# Mutations in a minibinder against an Actinoplanes TipAS domain protein

A tryptophan on a loop, next to an aspartate and flanked by helices bearing aromatic, aliphatic and charged side chains, marks the site examined here. The target is a TipAS antibiotic-recognition domain-containing protein from Actinoplanes.

Target sequence, possibly one domain of the protein: MVSSRAVRPRSSENRFTGAGRACEGSLPFAPTGRAADPYPSRQGMTPQMSISTIAAEDADRCRRALADEQAASLAATADWAHVDKDQVHRDWHELYGEIAAAITAGAQPRDEAVQELIARHHAVVSRFYTPSMDAYLGMALLYAEDEGMRTWHTSYHPRMVEFLGAAMRHYTDTRR

Starting binder, 66 residues: QYLLDLLSEDMTPKEVYDVVFEWARKNYKNYPPDDGFFYFMLFLLLNAVERWLQIKKEKKKKKKKK

Computed backbone of the complex, before any changes:
């Protein structure tokens, strides 16, 4: 069931091929982000912080950087054999619980405490390989655009994907 | 058994999915298919694998042009 959807989003056809038409995950995210967008209603976040406002050419560069770096690292590391996936699972679960609690408590993506949580997220990802900032932002796009990724992240908090997108965007912006 | 040794650029998307799924099921035994983290990892593998296979296809096409 979940596996069928994973196959569809991963086709190299690029689900944004219908420019001017609905892409698989972008439009539902964007309308939700516009109308009841927590970003405009929160004082610590500007419209430019939302992952949905990235220029198309920048988003494409980030998606490509992610795909290339993931492919290269998988090949170079014998299928990520060096990674303790059980430990990654425990650490990611704990981290996403802390981020969800921060969201519920009204934290803003740019808050120092949130950015420390994002630094931990980046460190967990870096156990696989150290992503470029473009690839790291590409992960935020992947979470928002892939239905399965969105579903899993949303299981931790209804606003998790949008919050992570803004927080990860701020993270990369301050390190360019 | 290495995942990438089980794959070829001539496989269909369904064949690739099935190989990666079965490999993940055997190698991530603490995360059965109905665990959300299993599917998160499965998607990461598929994203990487599909790009890796695409790169191999492109190199193969360039060699044929010679």
């Amino acid at each position: 069931m979940v596996s069928s959807r994973a196959v569809r989003p991963r086709s190299s056809e690029n689900r944004f091929t219908g420019a001017g038409r609905a892409c698989e995950g972008s439009l539902p995210f964007a309308p939700t982000g516009r109308a009841a967008d927590p970003y405009p209603s929160r004082q610590g976040m500007t419209p430019q912080m939302s992952i949905s406002t990235i220029a198309a050419e920048d988003a494409d560069r980030c998606r490509r950087a992610l795909a290339d770096e993931q492919a290269a690292s998988l090949a170079a590391t014998a299928d990520w054999a060096h990674v303790d996936k059980d430990q990654v699972h425990r650490d990611w679960h704990e981290l996403y619980g802390e981020i969800a609690a921060a969201i519920t408590a009204g934290a803003q993506p740019r808050d120092e405490a949130v950015q420390e949580l994002i630094a931990r997220h980046h460190a967990v990802v870096s156990r696989f390989y150290t992503p470029s900032m473009d690839a790291y932002l590409g992960m935020a796009l992947l979470y928002a655009e892939d239905e399965g990724m969105r579903t899993w992240h949303t299981s931790y908090h209804p606003r998790m994907v949008e919050f992570l997108g803004a927080a990860m965007r701020h993270y990369t912006d301050t390190r360019r | 058994q290495y995942l990438l040794d089980l794959l070829s650029e001539d496989m269909t998307p369904k064949e690739v999915y099935d190989v990666v799924f079965e490999w993940a099921r055997k190698n991530y035994k603490n995360y059965p298919p109905d665990d959300g983290f299993f599917y998160f990892m499965l998607f990461l593998l598929l994203n990487a694998v599909e790009r890796w296979l695409q790169i191999k296809k492109e190199k193969k096409k360039k060699k044929k042009k010679k």

That tryptophan, target Trp80, initially meets Leu44, Leu45 and Ala48 on the binder's second helix. All structures and binding effects below, however plausible, are computed rather than measured. Each trial mutates the best design so far, called the reference, which at first is the starting binder.

## Trial 1: M41R, F43Y, E50Q

With M41R, F43Y and E50Q in the binder, predicted affinity falls sharply. In the reference, Met41 lies against target Lys85 and Phe128, Phe43 meets target Met149, and Glu50 has no stable partner. The variant cannot be placed reliably. An arginine near Lys85 might be repelled, but its effect is not isolated. The mutations are dropped.

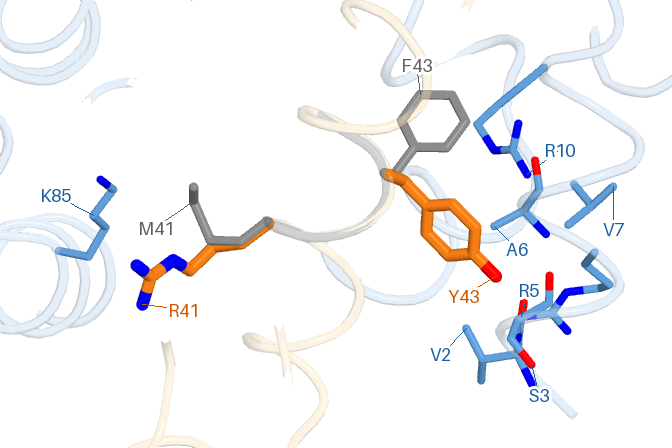
F43Y and M41R laid onto the reference pose near target Arg5, Arg10 and Lys85, with old side chains gray, new ones orange and target residues blue. These views use one predicted model apiece and draw its polar contacts as dashes; a bond that most other predictions lack is treated as absent in the text.

## Trial 2: A48V

Judged against the reference, the A48V variant's modelled hold is much looser. Binder Ala48 nestles among target Gln70, Leu74 and Trp80. Valine keeps Gln70 and reaches Ala71 but leaves Leu74 and Trp80. The binder shifts, and its Asn47 loses a hydrogen bond to Gln70. The space probably cannot accommodate a branched side chain, and alanine stays.

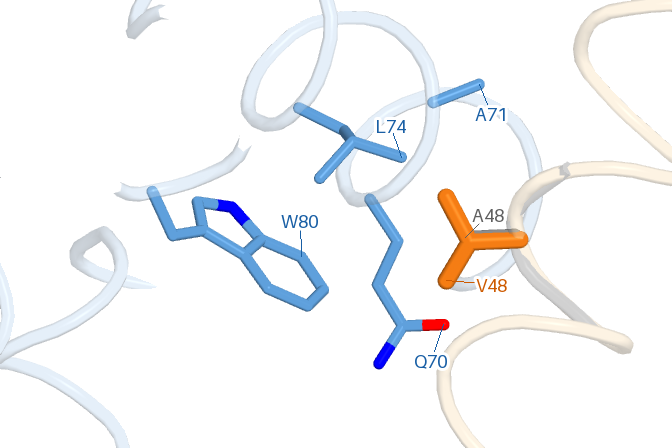
A48V with target Gln70, Ala71, Leu74 and Trp80, the old binder laid onto the new pose.

## Trial 3: N30Y, N47F, R51K

Applied to the reference, N30Y, N47F and R51K are predicted to strongly disfavor binding. Binder Asn30 and Asn47 originally hydrogen-bond to target Asp86 and Gln70, respectively, while Arg51 forms a salt bridge with target Asp68. Disturbing these polar pairings is a plausible cause, although the variant yields no dependable structure to confirm it. The reference stands.

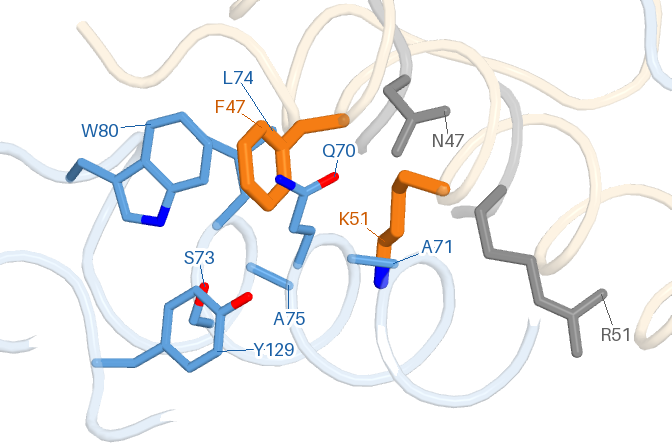
R51K and N47F laid onto the reference pose, with target Gln70, Leu74 and Trp80.

## Trial 4: Y17H, M41Y, A48W

When Y17H, M41Y and A48W enter the binder, computed affinity drops steeply. Tyr17, on the first helix, has no lasting target contact, whereas Met41 and Ala48 both sit in the interface. The variant's placement is uncertain. Crowding at position 48 would agree with the valine result, though the other mutations may contribute. None is kept.

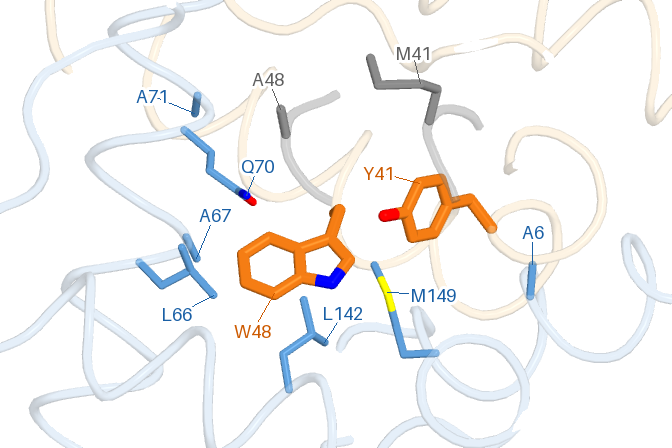
A48W and M41Y laid onto the reference pose, with target Leu66, Gln70, Leu142 and Met149.

## Trial 5: L3M, Y17F, Y39K

The L3M, Y17F, Y39K variant is expected to hold the target far more loosely than the reference does. Binder Leu3 rests against target Asp79 and makes a backbone hydrogen bond to it, which methionine could in principle preserve. Neither tyrosine steadily engages the target. With no reliable model of the variant complex, the loss is unexplained, and the set is discarded.

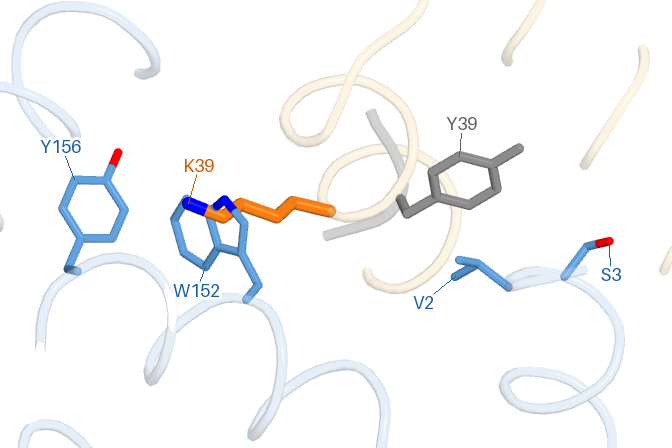
Y39K laid onto the reference pose, with target Trp152 and Tyr156.

## Trial 6: Y39G

On its own, Y39G strongly disfavors predicted binding. Binder Tyr39 has no persistent target contact to lose, and the variant cannot be positioned with confidence, so contacts offer no explanation. Glycine can loosen a helix, which may matter in this particular sequence. The reference is unchanged.

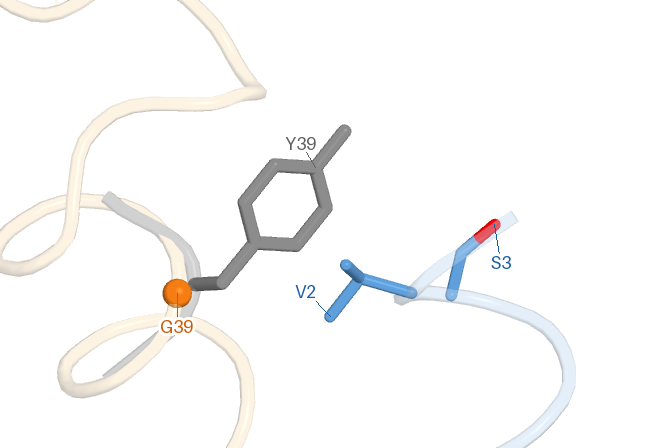
Y39G laid onto the reference pose, with target Val2 and Ser3.

## Trial 7: Y17I, N30K, V49W

Introducing Y17I, N30K and V49W greatly lowers predicted affinity. In the reference, Tyr17 has no steady partner, Asn30 hydrogen-bonds to target Asp86, and Val49 only grazes target Leu74. No trustworthy pose emerges for the variant. Replacing the asparagine or adding bulk at position 49 could be responsible, and all three mutations are set aside.

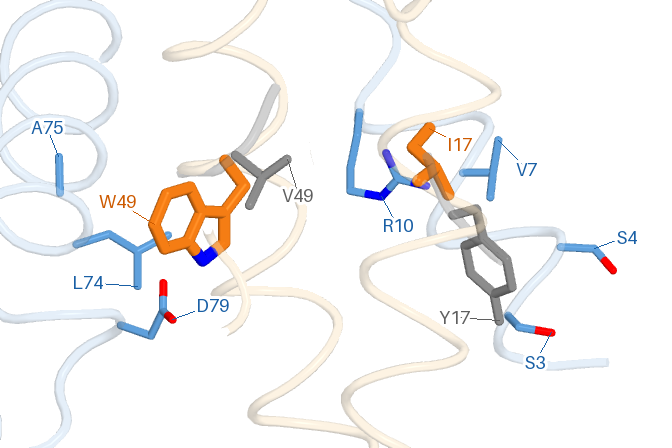
Y17I and V49W laid onto the reference pose, with target Arg10, Leu74, Ala75 and Asp79.

## Trial 8: N47H

Compared with the reference, the N47H variant's modelled hold is firmer. Histidine preserves the asparagine's hydrogen bond to target Gln70 and adds packing against target Leu66, Ala67 and Leu142. Its ring offers both polar nitrogens and a flat face, which appears to suit a glutamine with nonpolar neighbors. The gain comes even though the pose moves and binder Tyr31 loses its hydrogen bonds and packing with target Asp86. N47H is carried forward.

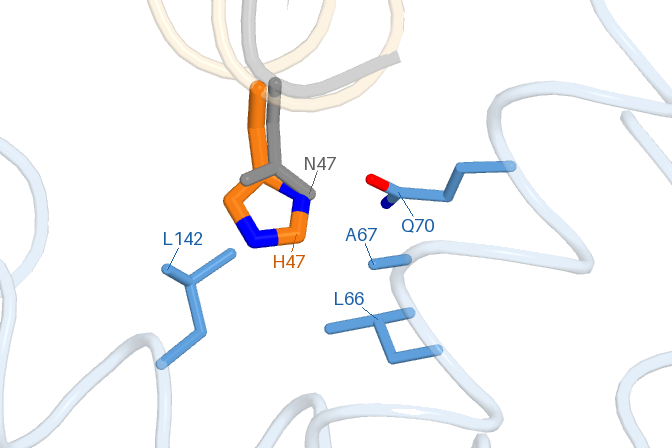
N47H with target Leu66, Ala67, Gln70 and Leu142.

## Trial 9: Y2R, Y31W, L45Y

Together, Y2R, Y31W and L45Y are predicted to favor binding. In the reference, Leu45 contacts only target Trp80. Tyrosine extends this packing to target Leu74 and Asp79, and hydrogen-bonds to the Asp79 backbone and to Lys85. A ring tipped with a hydroxyl seems well matched to this nonpolar patch with a polar rim.

Binder Trp31 stays against Lys85 and adds a hydrogen bond to target Asp86, while Arg2 meets target Ala78 as tyrosine did. In the shifted pose, binder Tyr28 also hydrogen-bonds to Lys85. The credit cannot be divided, and all three mutations join the reference.

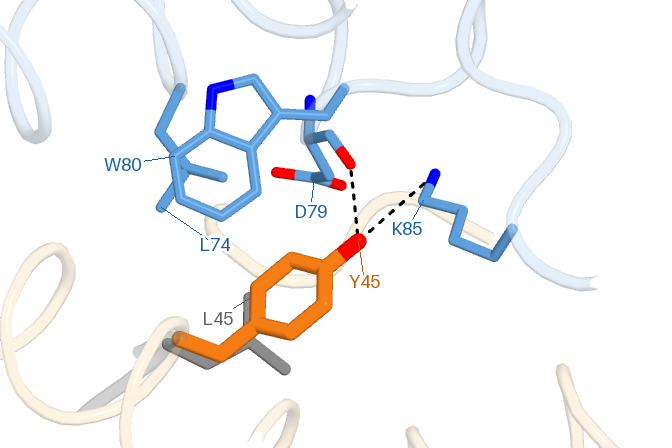
L45Y with target Leu74, Asp79, Trp80 and Lys85.

## Trial 10: F21Y, Y28F, F43S

With F21Y, Y28F and F43S in the binder, computed affinity holds about level. Position 21 has no stable target contact in either form. Phe28 remains against target Lys85 but lacks the hydroxyl to hydrogen-bond with it. Ser43 exchanges packing against target Arg21 and Gly148 for a hydrogen bond to Asp146 and contact with Met149. Gains and losses may cancel, and the reference is retained.

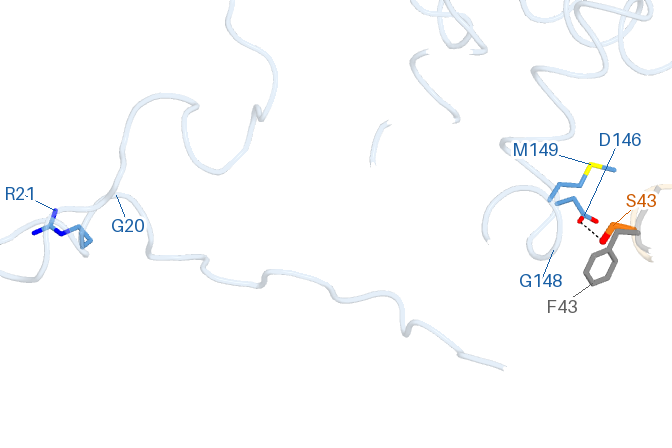
F43S with target Arg21, Asp146, Gly148 and Met149.

## Trial 11: R2F, Y45L, H47N

Judged against the reference, the R2F, Y45L, H47N variant's predicted hold is looser. Binder Phe2 still meets target Ala78. Leu45 keeps target Leu74 and Trp80 but forfeits the hydrogen bonds to Asp79 and Lys85. Asn47 keeps target Gln70 and Leu142 but no longer reaches Leu66 or Ala67. This supports the value of Tyr45 and His47 without separating their effects, and the variant is dropped.

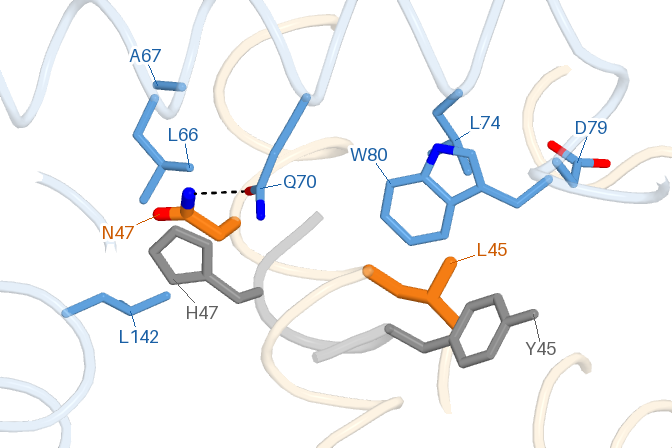
H47N and Y45L with target Leu66, Ala67, Gln70, Asp79 and Trp80.

## Trial 12: W52Y

Applied to the reference, W52Y is roughly binding-neutral in the model. Binder Trp52 only brushes target Ala71 and Ala75, and tyrosine settles against Ala75 as the pose adjusts. This apparently peripheral position accepts either ring. Trp52 stays.

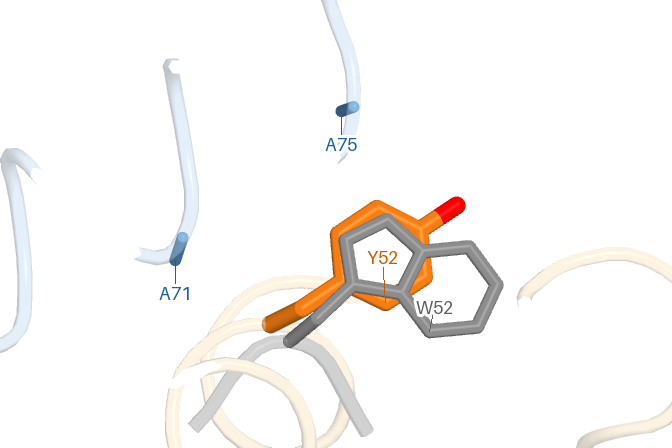
W52Y with target Ala71 and Ala75.

## Trial 13: L44T

When L44T enters the binder, predicted affinity is essentially unchanged. Leucine contacts target Trp80 and Met149, whereas threonine keeps only Trp80. Binder Trp31 also loses its hydrogen bond to target Asp86. Threonine's methyl group may supply enough nonpolar surface here, but the mutation is not adopted.

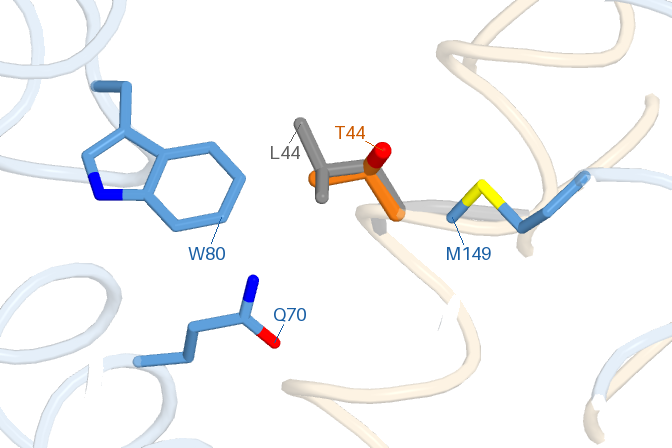
L44T with target Gln70, Trp80 and Met149.

## Trial 14: F37I, F40N, F43Q

The F37I, F40N, F43Q variant has a looser computed hold than the reference. Binder Phe40 lies among target Trp92, Tyr143, Met149, Trp152 and His153, of which asparagine retains only Trp152. Ile37 keeps target His89 but loses Val88 and Trp152, and Gln43 moves from target Arg21 and Gly148 to Met149. Withdrawing the rings at positions 37 and 40 from this aromatic cluster is the likeliest cost, though neither is tested alone. The set is discarded.

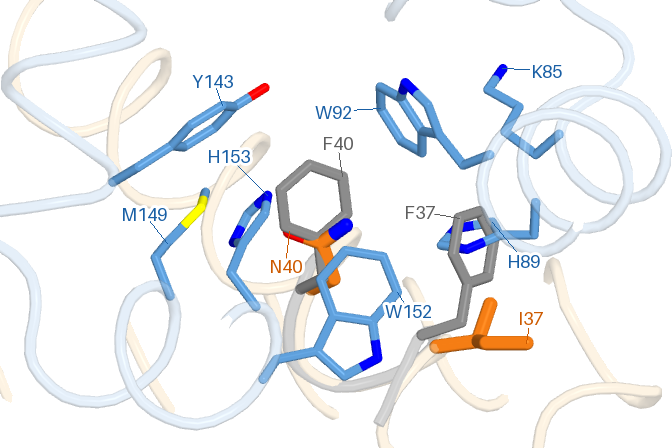
F40N and F37I with target His89, Trp92, Tyr143, Met149, Trp152 and His153.

## Trial 15: P13E

P13E is predicted to be about neutral for binding. Neither proline nor glutamate at this position in the binder's first helix steadily touches the target, which fits the result even though the pose moves. Pro13 is retained.

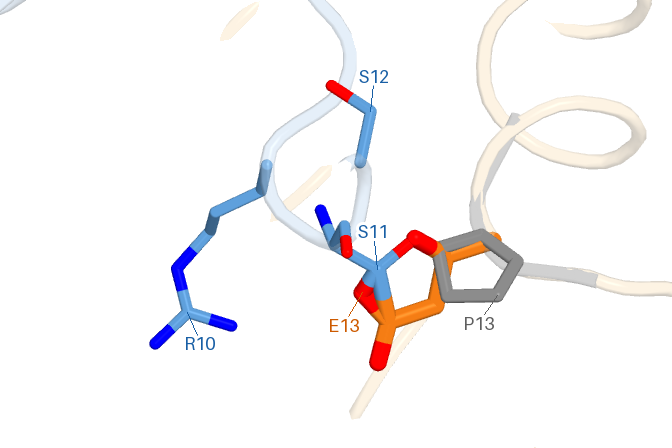
P13E with target Arg10, Ser11 and Ser12.

## Trial 16: R2P, F21N, R51W

Putting R2P, F21N and R51W into the binder sharply reduces expected affinity. Arg51 lies along target Arg64, Ala67, Asp68 and Ala71, forming a salt bridge with Asp68. Tryptophan removes the like charge near Arg64, but has only Ala67 packing and a hydrogen bond to Asp68.

Binder Pro2 leaves target Ala78 and scarcely reaches Asp79, while position 21 remains without a partner. As the pose shifts, binder Trp31 loses its hydrogen bond to target Asp86, and Ala48 parts from target Leu74. The missing salt bridge is one plausible contributor. The reference stands.

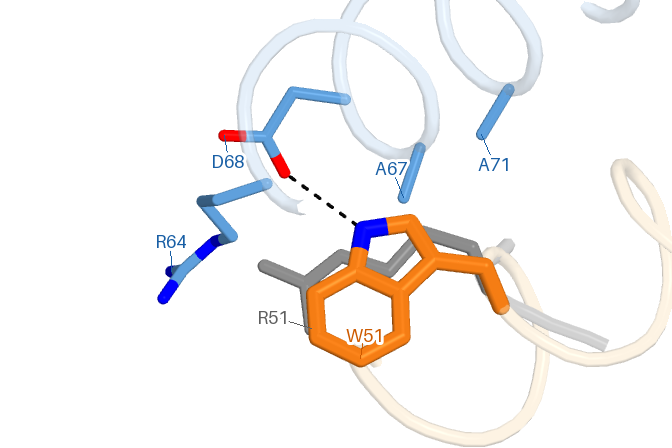
R51W with target Arg64, Ala67, Asp68 and Ala71.

## Trial 17: Y28L, Y39G, F43S

Against the reference, the Y28L, Y39G, F43S variant's modelled hold is firmer. Binder Ser43 again trades target Arg21 and Gly148 for a hydrogen bond to Asp146 and contact with Met149. Leu28 touches target Lys85 without the tyrosine's hydrogen bond, and position 39 still has no steady partner. The binder repositions, so that Trp31 rests against target Asp86 and His89 and switches its hydrogen bond from the former to the latter.

F43S was part of a neutral set in trial 10, and Y39G alone was strongly unfavorable in trial 6, so the benefit appears to depend on the surrounding sequence. All three mutations are kept.

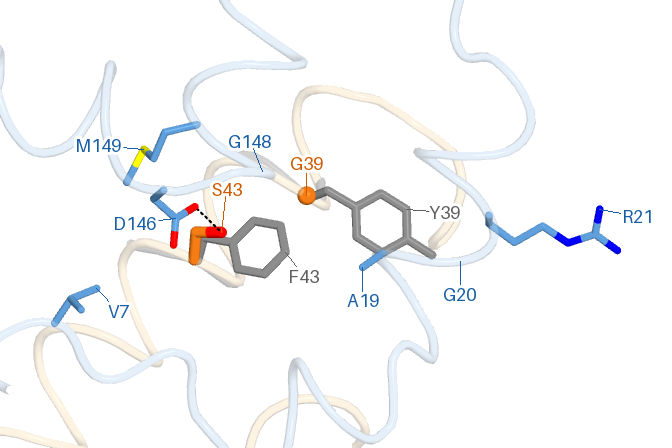
F43S and Y39G with target Arg21, Asp146, Gly148 and Met149.

## What this target wants from a binder

The best design overall comes from trial 17 and carries Y2R, Y28L, Y31W, Y39G, F43S, L45Y and N47H. Its interface is confidently modelled, and its predicted binding is far better than that of the starting binder.

Final sequence: QRLLDLLSEDMTPKEVYDVVFEWARKNLKNWPPDDGFFGFMLSLYLHAVERWLQIKKEKKKKKKKK

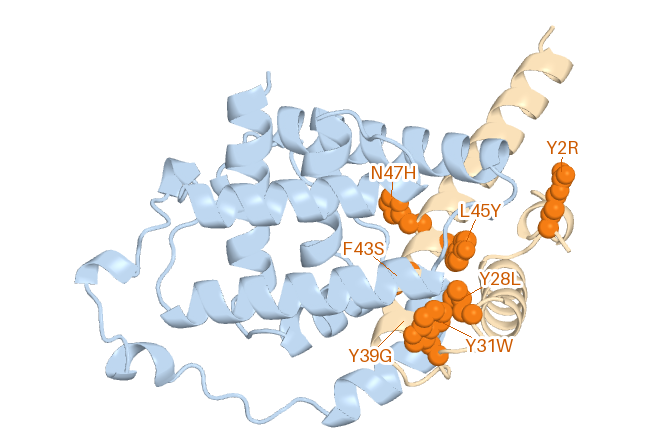
The final complex, with the target pale blue, the binder pale orange and side chains that differ from the start as orange spheres.

The predictions favor an interface carried by the binder's second helix. Phenylalanines at positions 37 and 40 engage the target's aromatic cluster around His89, Trp92 and Trp152. Tyrosine at 45 covers target Leu74 and Trp80 while bonding to the Asp79 backbone. Histidine at 47, the only gain shown by a lone mutation, combines a hydrogen bond to target Gln70 with nonpolar packing. Position 48 is best left small, and arginine at 51 complements target Asp68.

Around this core, the favored binder places Leu3 against target Asp79, Asn30 by Asp86, Trp31 against Lys85 and His89, and Ser43 by Asp146. Binder positions 13, 44 and 52 tolerate the substitutions tried.

The predictions argue against added bulk at 48 and, from combined mutations only, against removing the rings at 37 and 40 or replacing Asn30, Met41 or Arg51. Glycine at 39 shows that a residue with no steady target contact can still matter, and that its effect in one sequence may not carry over to another.